# Shaping a minibinder for methylglyoxal synthase

The target is methylglyoxal synthase, an enzyme that makes methylglyoxal from dihydroxyacetone phosphate. The site is a mostly helical surface where nonpolar patches lie among charged side chains. An 80-residue minibinder meets it mainly with its strands.

Target sequence: MKEVSVPATKRIALVAHDNRKEDLVSWVKAHREILSKHRLFGTGTTGKLISEETGLPVTRFLSGPLGGDQQIGAKIAEGDLDIVVFFWDPLTAQPHDPDVKALLRIAVLYNVPMACNRSTADYMISSPQFTISYEKVLLNFELLCES

Starting binder: ERRIDIERLRRLRRSLYFRHPSGESALIFRRGGRAYIFAFDPDGRIYPFRLEDFLDYIDEDNVSLDRFFERLREFVRRRR

Structure prediction before any mutation:
């Protein structure tokens, strides 16, 4: 276990399945002032929608061989995200379930705060830790890979 | 059939994701100047390895997607 610094300006991924996009945009609008102080990232369609509806700059994950959920997982694993807000759709059929499960496991492994609904996102953005620098505990998994 | 160039993976600078019809998948990524592979079983459970260790185990220049996951599954099993 080790402590790593989380900066005051957060790198925040904003992602929603199609039927959850309106809820996510609504949450971003409600917290526009706070969110404007951070670096916002989104999948292509989610990022575009948020940028259009709120005027906030959102870096969109560009297409490559990775899909949107996989891009977020990769960014977490690379150490490039501090917070994830992912409003996934529990009513959508099978193809999304493995990607969501994998993303959740990656976020747990790297101790990245993740909100999957409006209530959790509201609690998270109300925390002093959303706007200050702090230390988080991280598993030293690189040592496990070395064996 | 889709072919995976193993030597190209050793030199890769960006993340790659592979999905297999079995429900297994793999994420290749870099962190801290080192390359890693996460093997995901169909339930999404993560088995983390150094990329070089798996690529040395596979010891082939070019493989199909099916062969890649066959070897990865074997690698995971031996390291459990």
């Amino acid at each position: 276990m080790k402590e790593v610094s989380v900066p005051a300006t957060k790198r925040i991924a904003l992602v929603a399945h199609d039927n959850r996009k309106e809820d996510l945009v609504s949450w971003v609008k409600a917290h526009r002032e706070i969110l404007s102080k951070h670096r916002l990232f989104g999948t292509g369609t989610t990022g575009k929608l948020i940028s259009e509806e709120t005027g906030l700059p959102v870096t969109r994950f560009l297409s490559g061989p990775l899909g949107g959920d996989q891009q977020i997982g990769a960014k977490i694993a690379e150490g490039d995200l501090d917070i994830v807000v992912f409003f996934w759709d529990p009513l959508t059929a099978q193809p999304h379930d493995p990607d969501v499960k994998a993303l959740l496991r990656i976020a747990v492994l790297y101790n990245v705060p993740m909100a999957c609904n409006r209530s959790t996102a509201d609690y998270m953005i109300s925390s002093p830790q959303f706007t200050i620098s702090y230390e988080k505990v991280l598993l030293n998994f690189e040592l496990l890979c070395e064996s | 059939e889709r072919r995976i160039d193993i030597e190209r993976l050793r030199r890769l600078r960006r993340s790659l994701y592979f999905r297999h019809p079995s429900g297994e998948s793999a994420l290749i990524f870099r962190r801290g100047g080192r390359a890693y592979i996460f093997a995901f079983d169909p339930d999404g459970r993560i088995y983390p390895f150094r990329l070089e260790d798996f690529l040395d185990y596979i010891d082939e220049d070019n493989v199909s997607l099916d062969r890649f996951f066959e070897r990865l599954r074997e690698f995971v099993r031996r390291r459990r």

All structures and outcomes here come from a predictive model, and real binding may differ. Mutations are always in the binder, and each variant is made from the parent, the best design so far.

## Variant 1

Q: How does Y17Q+L27R+F38M+R45Q compare with the parent in predicted affinity?

A: It falls far short, with no reliable pose. In the parent's strands, Tyr17 lies against target Leu66 and Gln70, Leu27 against Ala74, and Phe38 against Ile106, Leu109, Tyr110 and Phe141. Putting charge beside an alanine may be costly, though no mutation is tested alone.

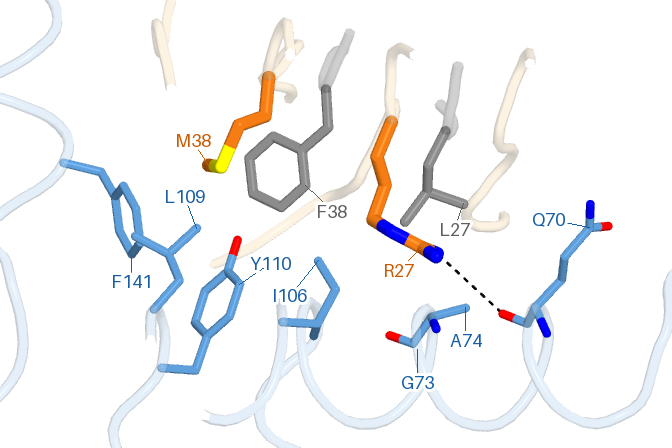
F38M and L27R near target Ala74, Ile106, Leu109 and Phe141, with old side chains gray, new ones orange and target residues blue. Dashes in these pictures mark polar contacts in a single prediction; only those that persist from model to model count as bonds in the text.

## Variant 2

Q: With G44S+R50F, would the modelled complex be more or less stable?

A: More stable, so this becomes the parent. On strand 5, Ser44 keeps glycine's backbone hydrogen bond to target Arg105, adds one to Pro98's backbone, and touches Lys101 and Ala102. Phe50 trades a salt bridge with target Glu146 for packing against Glu142, Cys145 and Glu146. Either mutation could help by covering more surface.

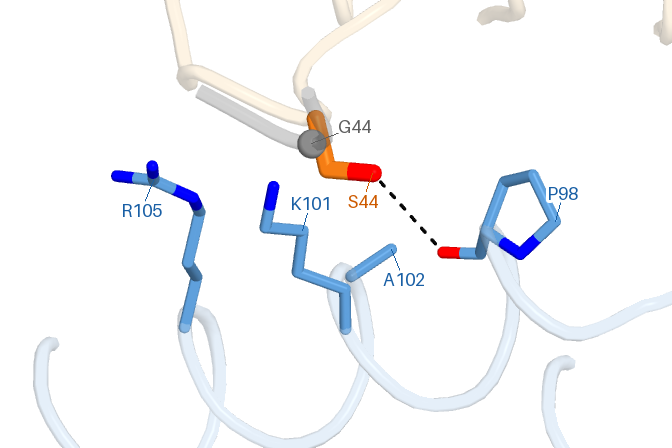
G44S beside target Pro98, Lys101, Ala102 and Arg105.

## Variant 3

Q: Does R30S+P48K undermine what the parent does well?

A: Yes, predicted binding is much weaker. Position 30 only grazes target Glu78, before and after. On strand 5, Lys48 reaches target Leu143 and Cys145, but the binder's Tyr36, Ile46 and Phe50 each lose packing. A long, charged chain probably fits this spot less well than compact proline.

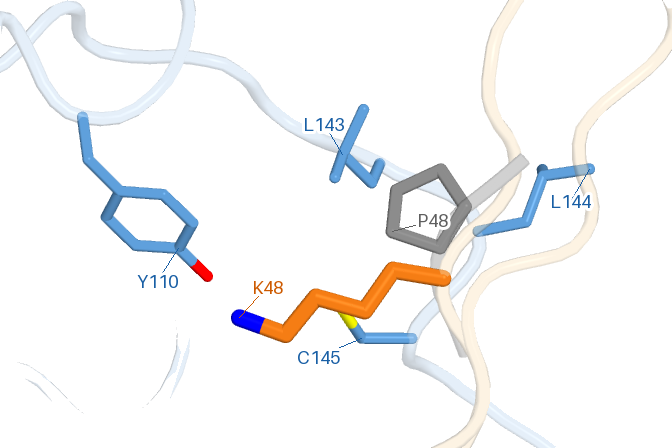
P48K near target Tyr110, Leu143, Leu144 and Cys145.

## Variant 4

Q: Where does R19I+Y36H+R45D+F50W stand against the parent in predicted affinity?

A: Below it, and in a different pose. Ile19, on strand 2, packs around target Asp99 but cannot form arginine's salt bridge. His36 still meets target Cys145, while Trp50 gives up phenylalanine's packing and merely brushes Ser147. The changed pose makes blame hard to assign.

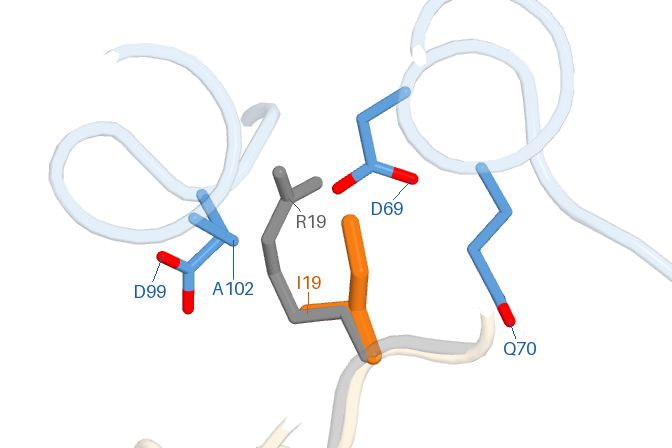
R19I near target Asp69, Gln70, Asp99 and Ala102, with the old binder laid onto the new pose.

## Variant 5

Q: Would Y17F+F29I+F38Y make the modelled complex more or less stable?

A: Far less stable, with no dependable placement. Position 17 loses the hydroxyl suited to its hydrogen bond with target Asp99. Position 29 loses the ring covering target Ala77 and Glu78, and position 38 gains a hydroxyl near Leu109. Conservative-looking swaps can add up badly.

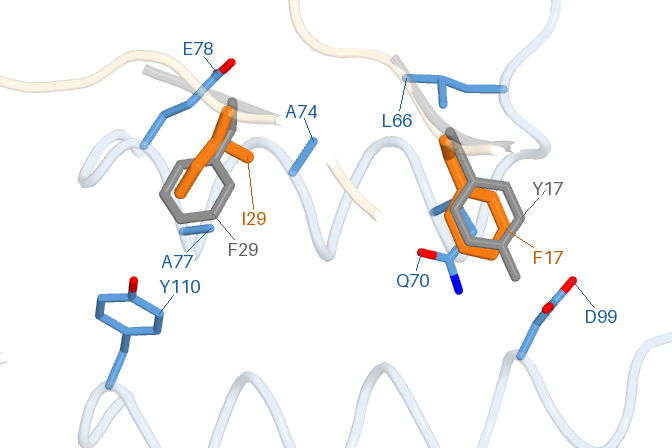
Y17F and F29I near target Gln70, Ala77, Glu78 and Asp99, with the variant laid onto the earlier design's pose.

## Variant 6

Q: Does R19N+D43N+F49Y+F50L erode the parent's predicted binding?

A: Yes, severely. Asn19 exchanges the salt bridge to target Asp99 for hydrogen bonds with Asp69 and Gln70, and Leu50 makes no lasting contact. As the pose shifts, binder Leu27 leaves target Ala74. The new hydrogen bonds apparently cannot offset these losses.

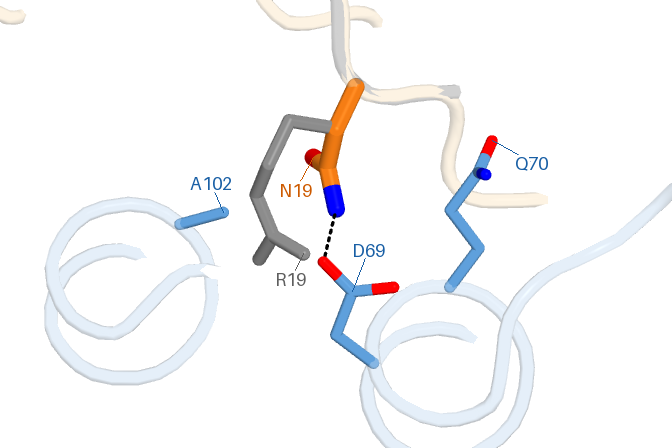
R19N near target Asp69, Gln70 and Ala102, with the old binder laid onto the new pose.

## Variant 7

Q: How does the predicted affinity of L16F+R19K+F29Y+R79H compare with the parent's?

A: It is far lower. Lys19 preserves the salt bridge to target Asp99, while positions 16 and 79 lose only faint contacts. Tyr29, on strand 3, hydrogen-bonds to target Tyr110, but binder Phe38 loses that same residue and Ser44 loses Pro98 and Lys101. The contacts do not fully explain so large a drop.

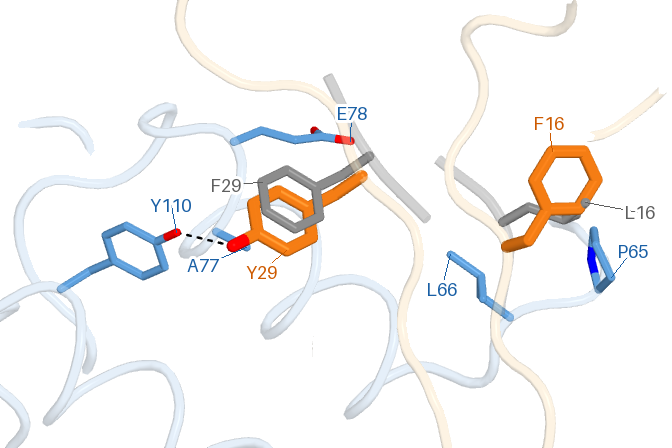
F29Y and L16F near target Leu66, Ala77, Glu78 and Tyr110.

## Variant 8

Q: If Y17R+S44N+R45H+F49M went in, would the modelled complex gain or lose stability?

A: It loses a great deal, and no convincing pose emerges. Positions 45 and 49 are marginal in the parent. Likelier causes are removing the Tyr17 ring from target Leu66 and Gln70, or enlarging Ser44 beside target Pro98 and Ala102.

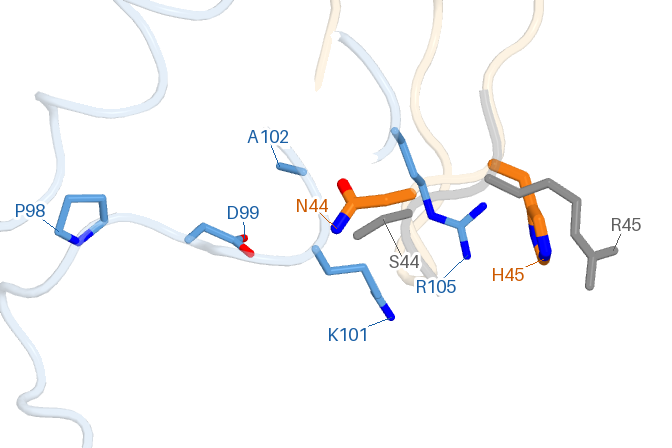
S44N and R45H near target Pro98, Lys101, Ala102 and Arg105.

## Variant 9

Q: Does F40Y+I46L+F49N+D53L undercut the parent?

A: Yes, predicted affinity drops sharply, and the pose shifts. On strand 4, Phe40 covers target Ala102 and Ile106, whereas Tyr40 rests on Arg105. Leu46 loses isoleucine's hold on target Arg105, Ile106 and Leu109. This largely nonpolar patch seems sensitive to shape.

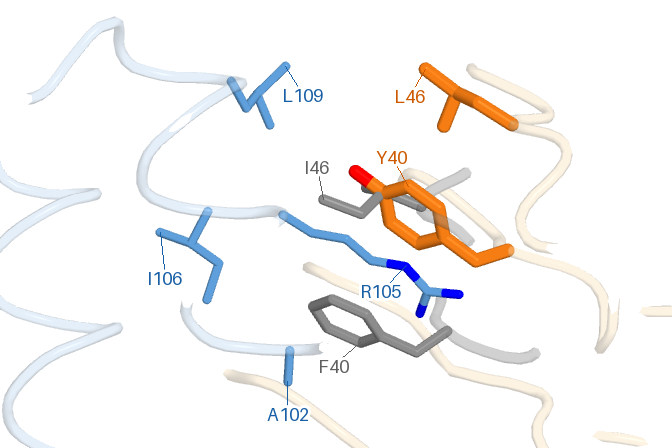
F40Y and I46L beside target Ala102, Arg105, Ile106 and Leu109.

## Variant 10

Q: How does L27Y+I46F+F50Q measure up in predicted affinity?

A: Far below the parent, without a trustworthy pose. Rings replace the aliphatic chains facing target Ala74 and Ile106, which may crowd the interface. Gln50 also removes the ring lying on target Cys145.

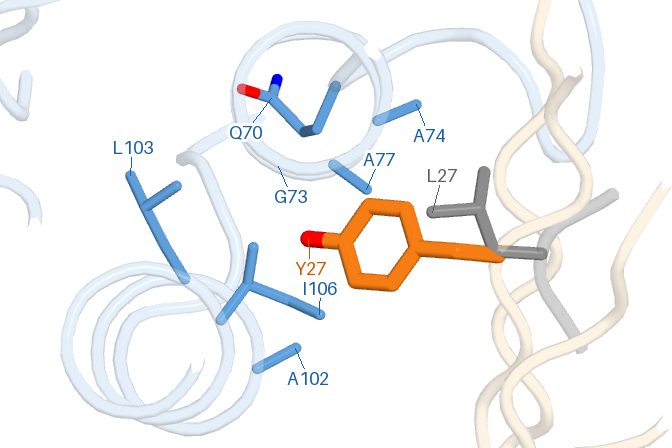
L27Y near target Gly73, Ala74, Ala77 and Ile106.

## Variant 11

Q: Would R31N+D53M leave the modelled complex more or less stable?

A: Much less stable, and the binder finds no clear placement. On strand 3, the parent's Arg31 hydrogen-bonds to the backbone of target Ile76 and Ala77 and lies along Glu78 and Tyr110. Asparagine is probably too short for this. Asp53 scarcely meets the target, making it the weaker suspect.

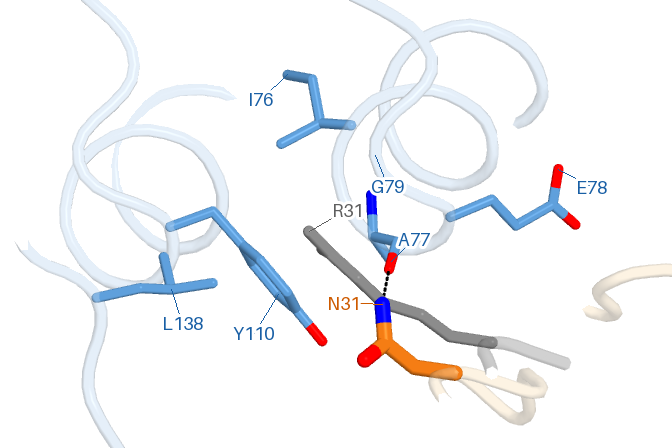
R31N near target Ile76, Ala77, Glu78 and Tyr110.

## Variant 12

Q: Does F40W+R45I weaken the parent's predicted grip?

A: Yes, greatly. Like tyrosine earlier, Trp40 leaves target Ala102 and Ile106 for Arg105, suggesting little room beyond phenylalanine. Ile45 loses only a glancing contact, but binder Arg31 and Ser44 lose hydrogen bonds to the target's backbone.

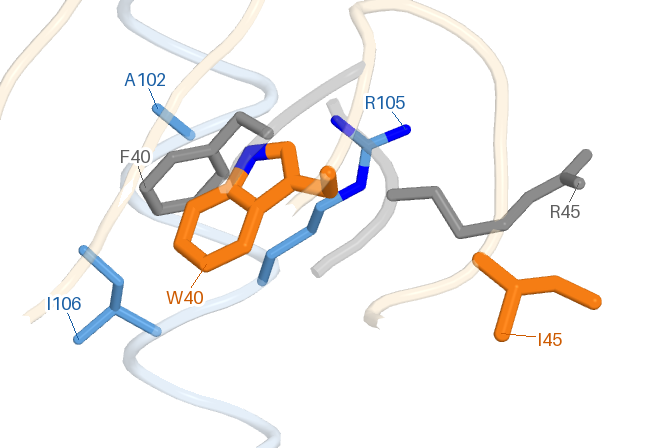
F40W and R45I near target Ala102, Arg105 and Ile106.

## Variant 13

Q: How does S15P+S44G+I46L+F49L compare with the parent in predicted affinity?

A: It falls short. Pro15, in a loop, gains packing on target Ala74 and Glu78. However, Gly44 gives up serine's contacts with target Pro98, Lys101 and Ala102, and Leu46 retains only Leu109. Thinner packing along strand 5 plausibly outweighs the gain.

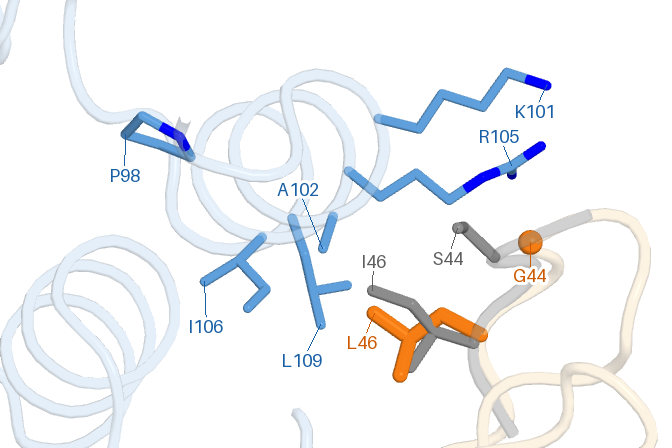
S44G and I46L beside target Pro98, Lys101, Ala102, Arg105, Ile106 and Leu109.

## Variant 14

Q: With S15A+R31K+Y36F, is the modelled complex more or less stable?

A: Less stable. Lys31 keeps the charge and still touches target Glu78, but loses the backbone hydrogen bonds, which suggests that arginine's forked tip matters. Phe36 picks up target Glu142 as binder Phe50 loses it, and position 15 remains peripheral.

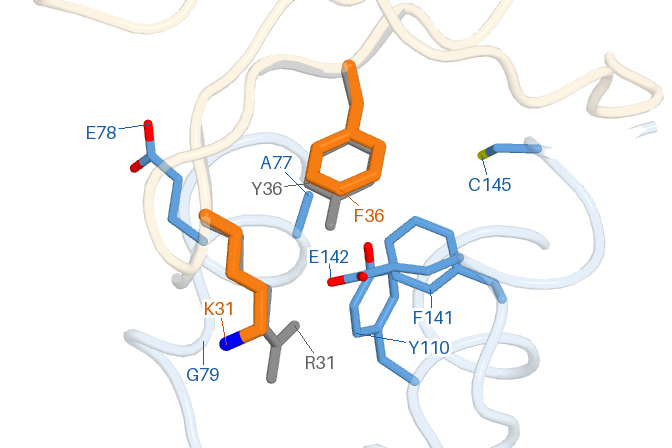
R31K and Y36F near target Ala77, Glu78, Tyr110, Glu142 and Cys145.

## Variant 15

Q: Does L27F+F40Y+S44D undermine the parent's predicted binding?

A: Yes, badly, leaving no credible pose. Larger side chains now face target Ala74 and Ile106. Asp44 also brings negative charge toward target Pro98's backbone, where serine can donate a hydrogen bond and aspartate normally cannot. Any of these could contribute.

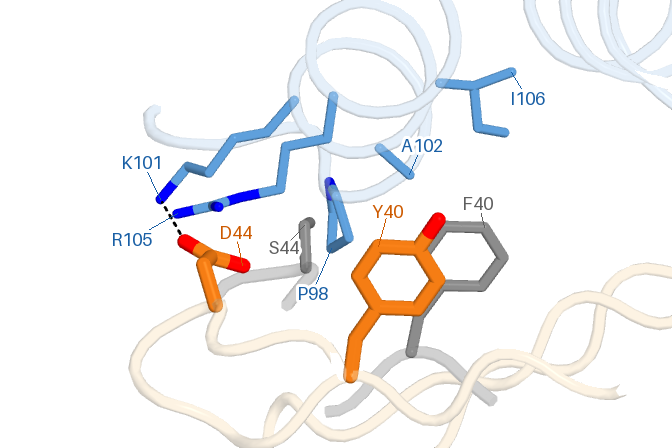
S44D and F40Y near target Pro98, Lys101, Ala102, Arg105 and Ile106.

## Variant 16

Q: Where does L16E+S25K+G32E+F49L stand in predicted affinity?

A: It outperforms the parent and replaces it. Glu32, at a loop position that previously had no steady contact, forms a salt bridge with target Lys2. Lys25 edges toward target Asp99, while Glu16 and Leu49 add no firm contact. Complementary charges at the rim may explain the gain, and binder Ser15 and Arg79 also pick up hydrogen bonds.

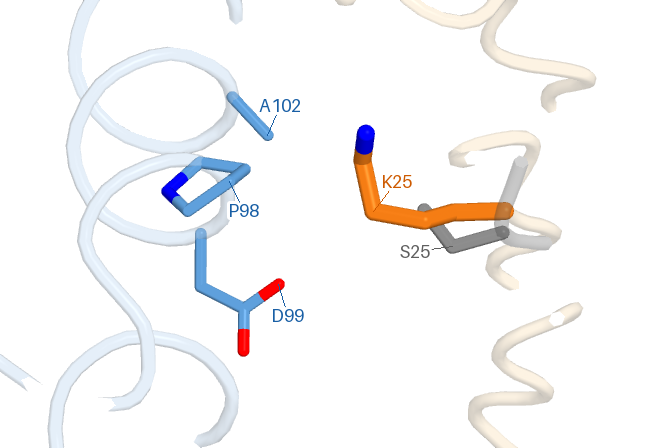
S25K near target Pro98, Asp99 and Ala102.

## Variant 17

Q: Would R19K+F38L+D43E make the modelled complex more or less stable?

A: More stable, and all three are carried forward. Lys19 keeps the salt bridge to target Asp99, and Glu43 the backbone hydrogen bond to Lys101. On strand 4, Leu38 stays on target Leu109 and swaps Tyr110 for Phe141. Binder Phe29 and Tyr36 now reach Phe141 too, and Tyr36 hydrogen-bonds to target Glu142, though Tyr17 loses its bond to Asp99. Leucine's compact, branched shape may let its neighbours close in.

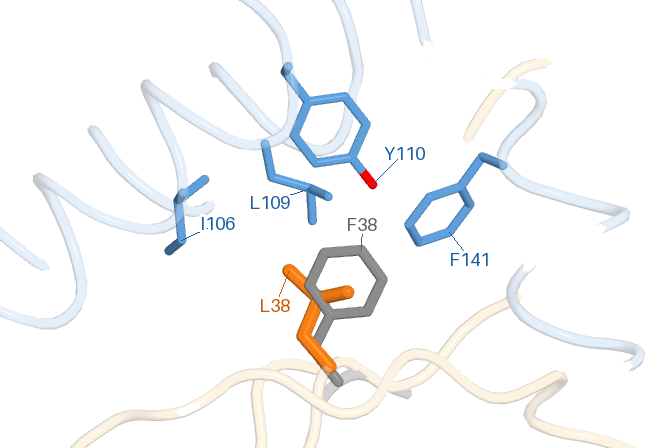
F38L among target Ile106, Leu109, Tyr110 and Phe141.

## Variant 18

Q: Does L27F+Y36Q+E43I+F50H undo what the parent does well?

A: Yes, predicted binding is far weaker. Phe27 adds target Ala77, and His50 hydrogen-bonds to Glu142 but packs only on Cys145. Gln36 loses target Glu142 and Cys145, and position 43 loses its bond to Lys101. Binder Phe29 and Leu38 also leave target Phe141, so the nonpolar cluster appears to loosen.

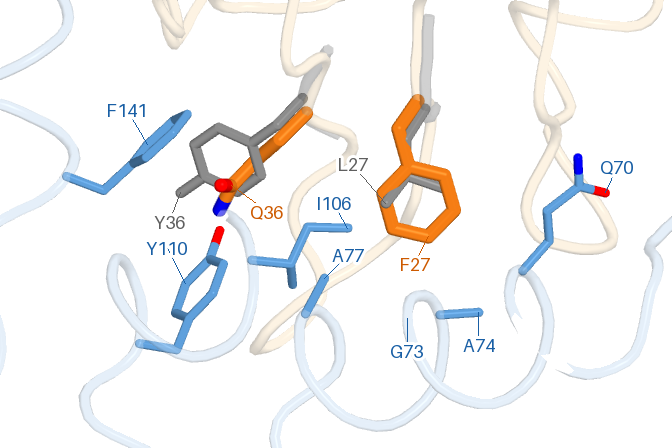
L27F and Y36Q near target Ala74, Ala77, Tyr110 and Phe141.

## Variant 19

Q: How does F40N+E43V+R45P+P48V compare with the parent in predicted affinity?

A: It falls far short. Asn40 hydrogen-bonds to target Arg105 but abandons Ala102 and Ile106, probably a poor trade. Val43 loses contact, Val48 stays on target Phe141, and Pro45 may distort strand 5. Binder Lys25 takes over the salt bridge to target Asp99 from Lys19.

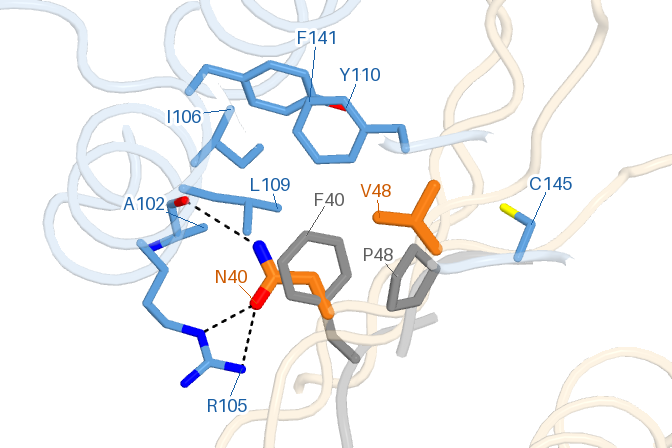
P48V and F40N near target Ala102, Arg105, Ile106, Phe141 and Cys145.

## What this target wants

The best design is variant 17, with a confidently modelled interface and far better predicted binding than the start. It carries L16E+R19K+S25K+G32E+F38L+D43E+G44S+F49L+R50F.

Final binder: ERRIDIERLRRLRRSEYFKHPSGEKALIFRREGRAYILAFDPESRIYPLFLEDFLDYIDEDNVSLDRFFERLREFVRRRR

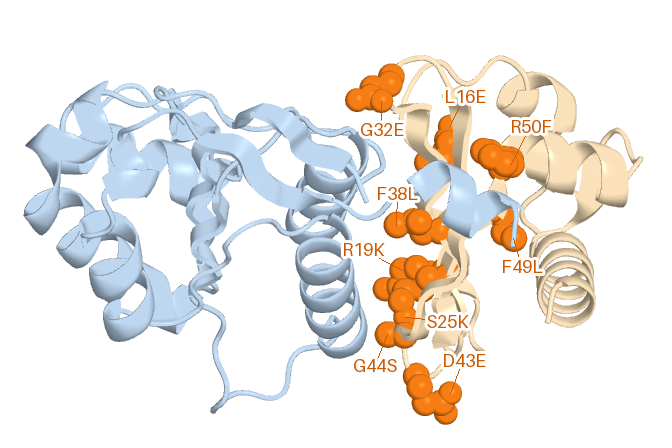
The final complex, with the target pale blue, the binder pale orange and side chains that differ from the start as orange spheres.

Because the mutations come in groups, preferences at single positions are inferences. The predictions favor a closely fitted nonpolar centre: binder Leu27 on target Ala74, Phe40 on Ala102 and Ile106, and Ile46 on Ile106 and Leu109. Binder Phe29, Tyr36, Leu38 and Pro48 surround target Phe141, while Phe50 covers Cys145 and Tyr17 lies on Gln70.

Around that centre, they favor arginine at binder position 31 for the backbone of target Ile76 and Ala77, a positive charge at 19 for Asp99, glutamate at 32 for Lys2, and a small serine at 44 beside Lys101 and Arg105.

They disfavor extra bulk at binder positions 27 and 40, reshaping Ile46, shortening Arg31, replacing Phe50, and giving up central nonpolar packing for a new hydrogen bond.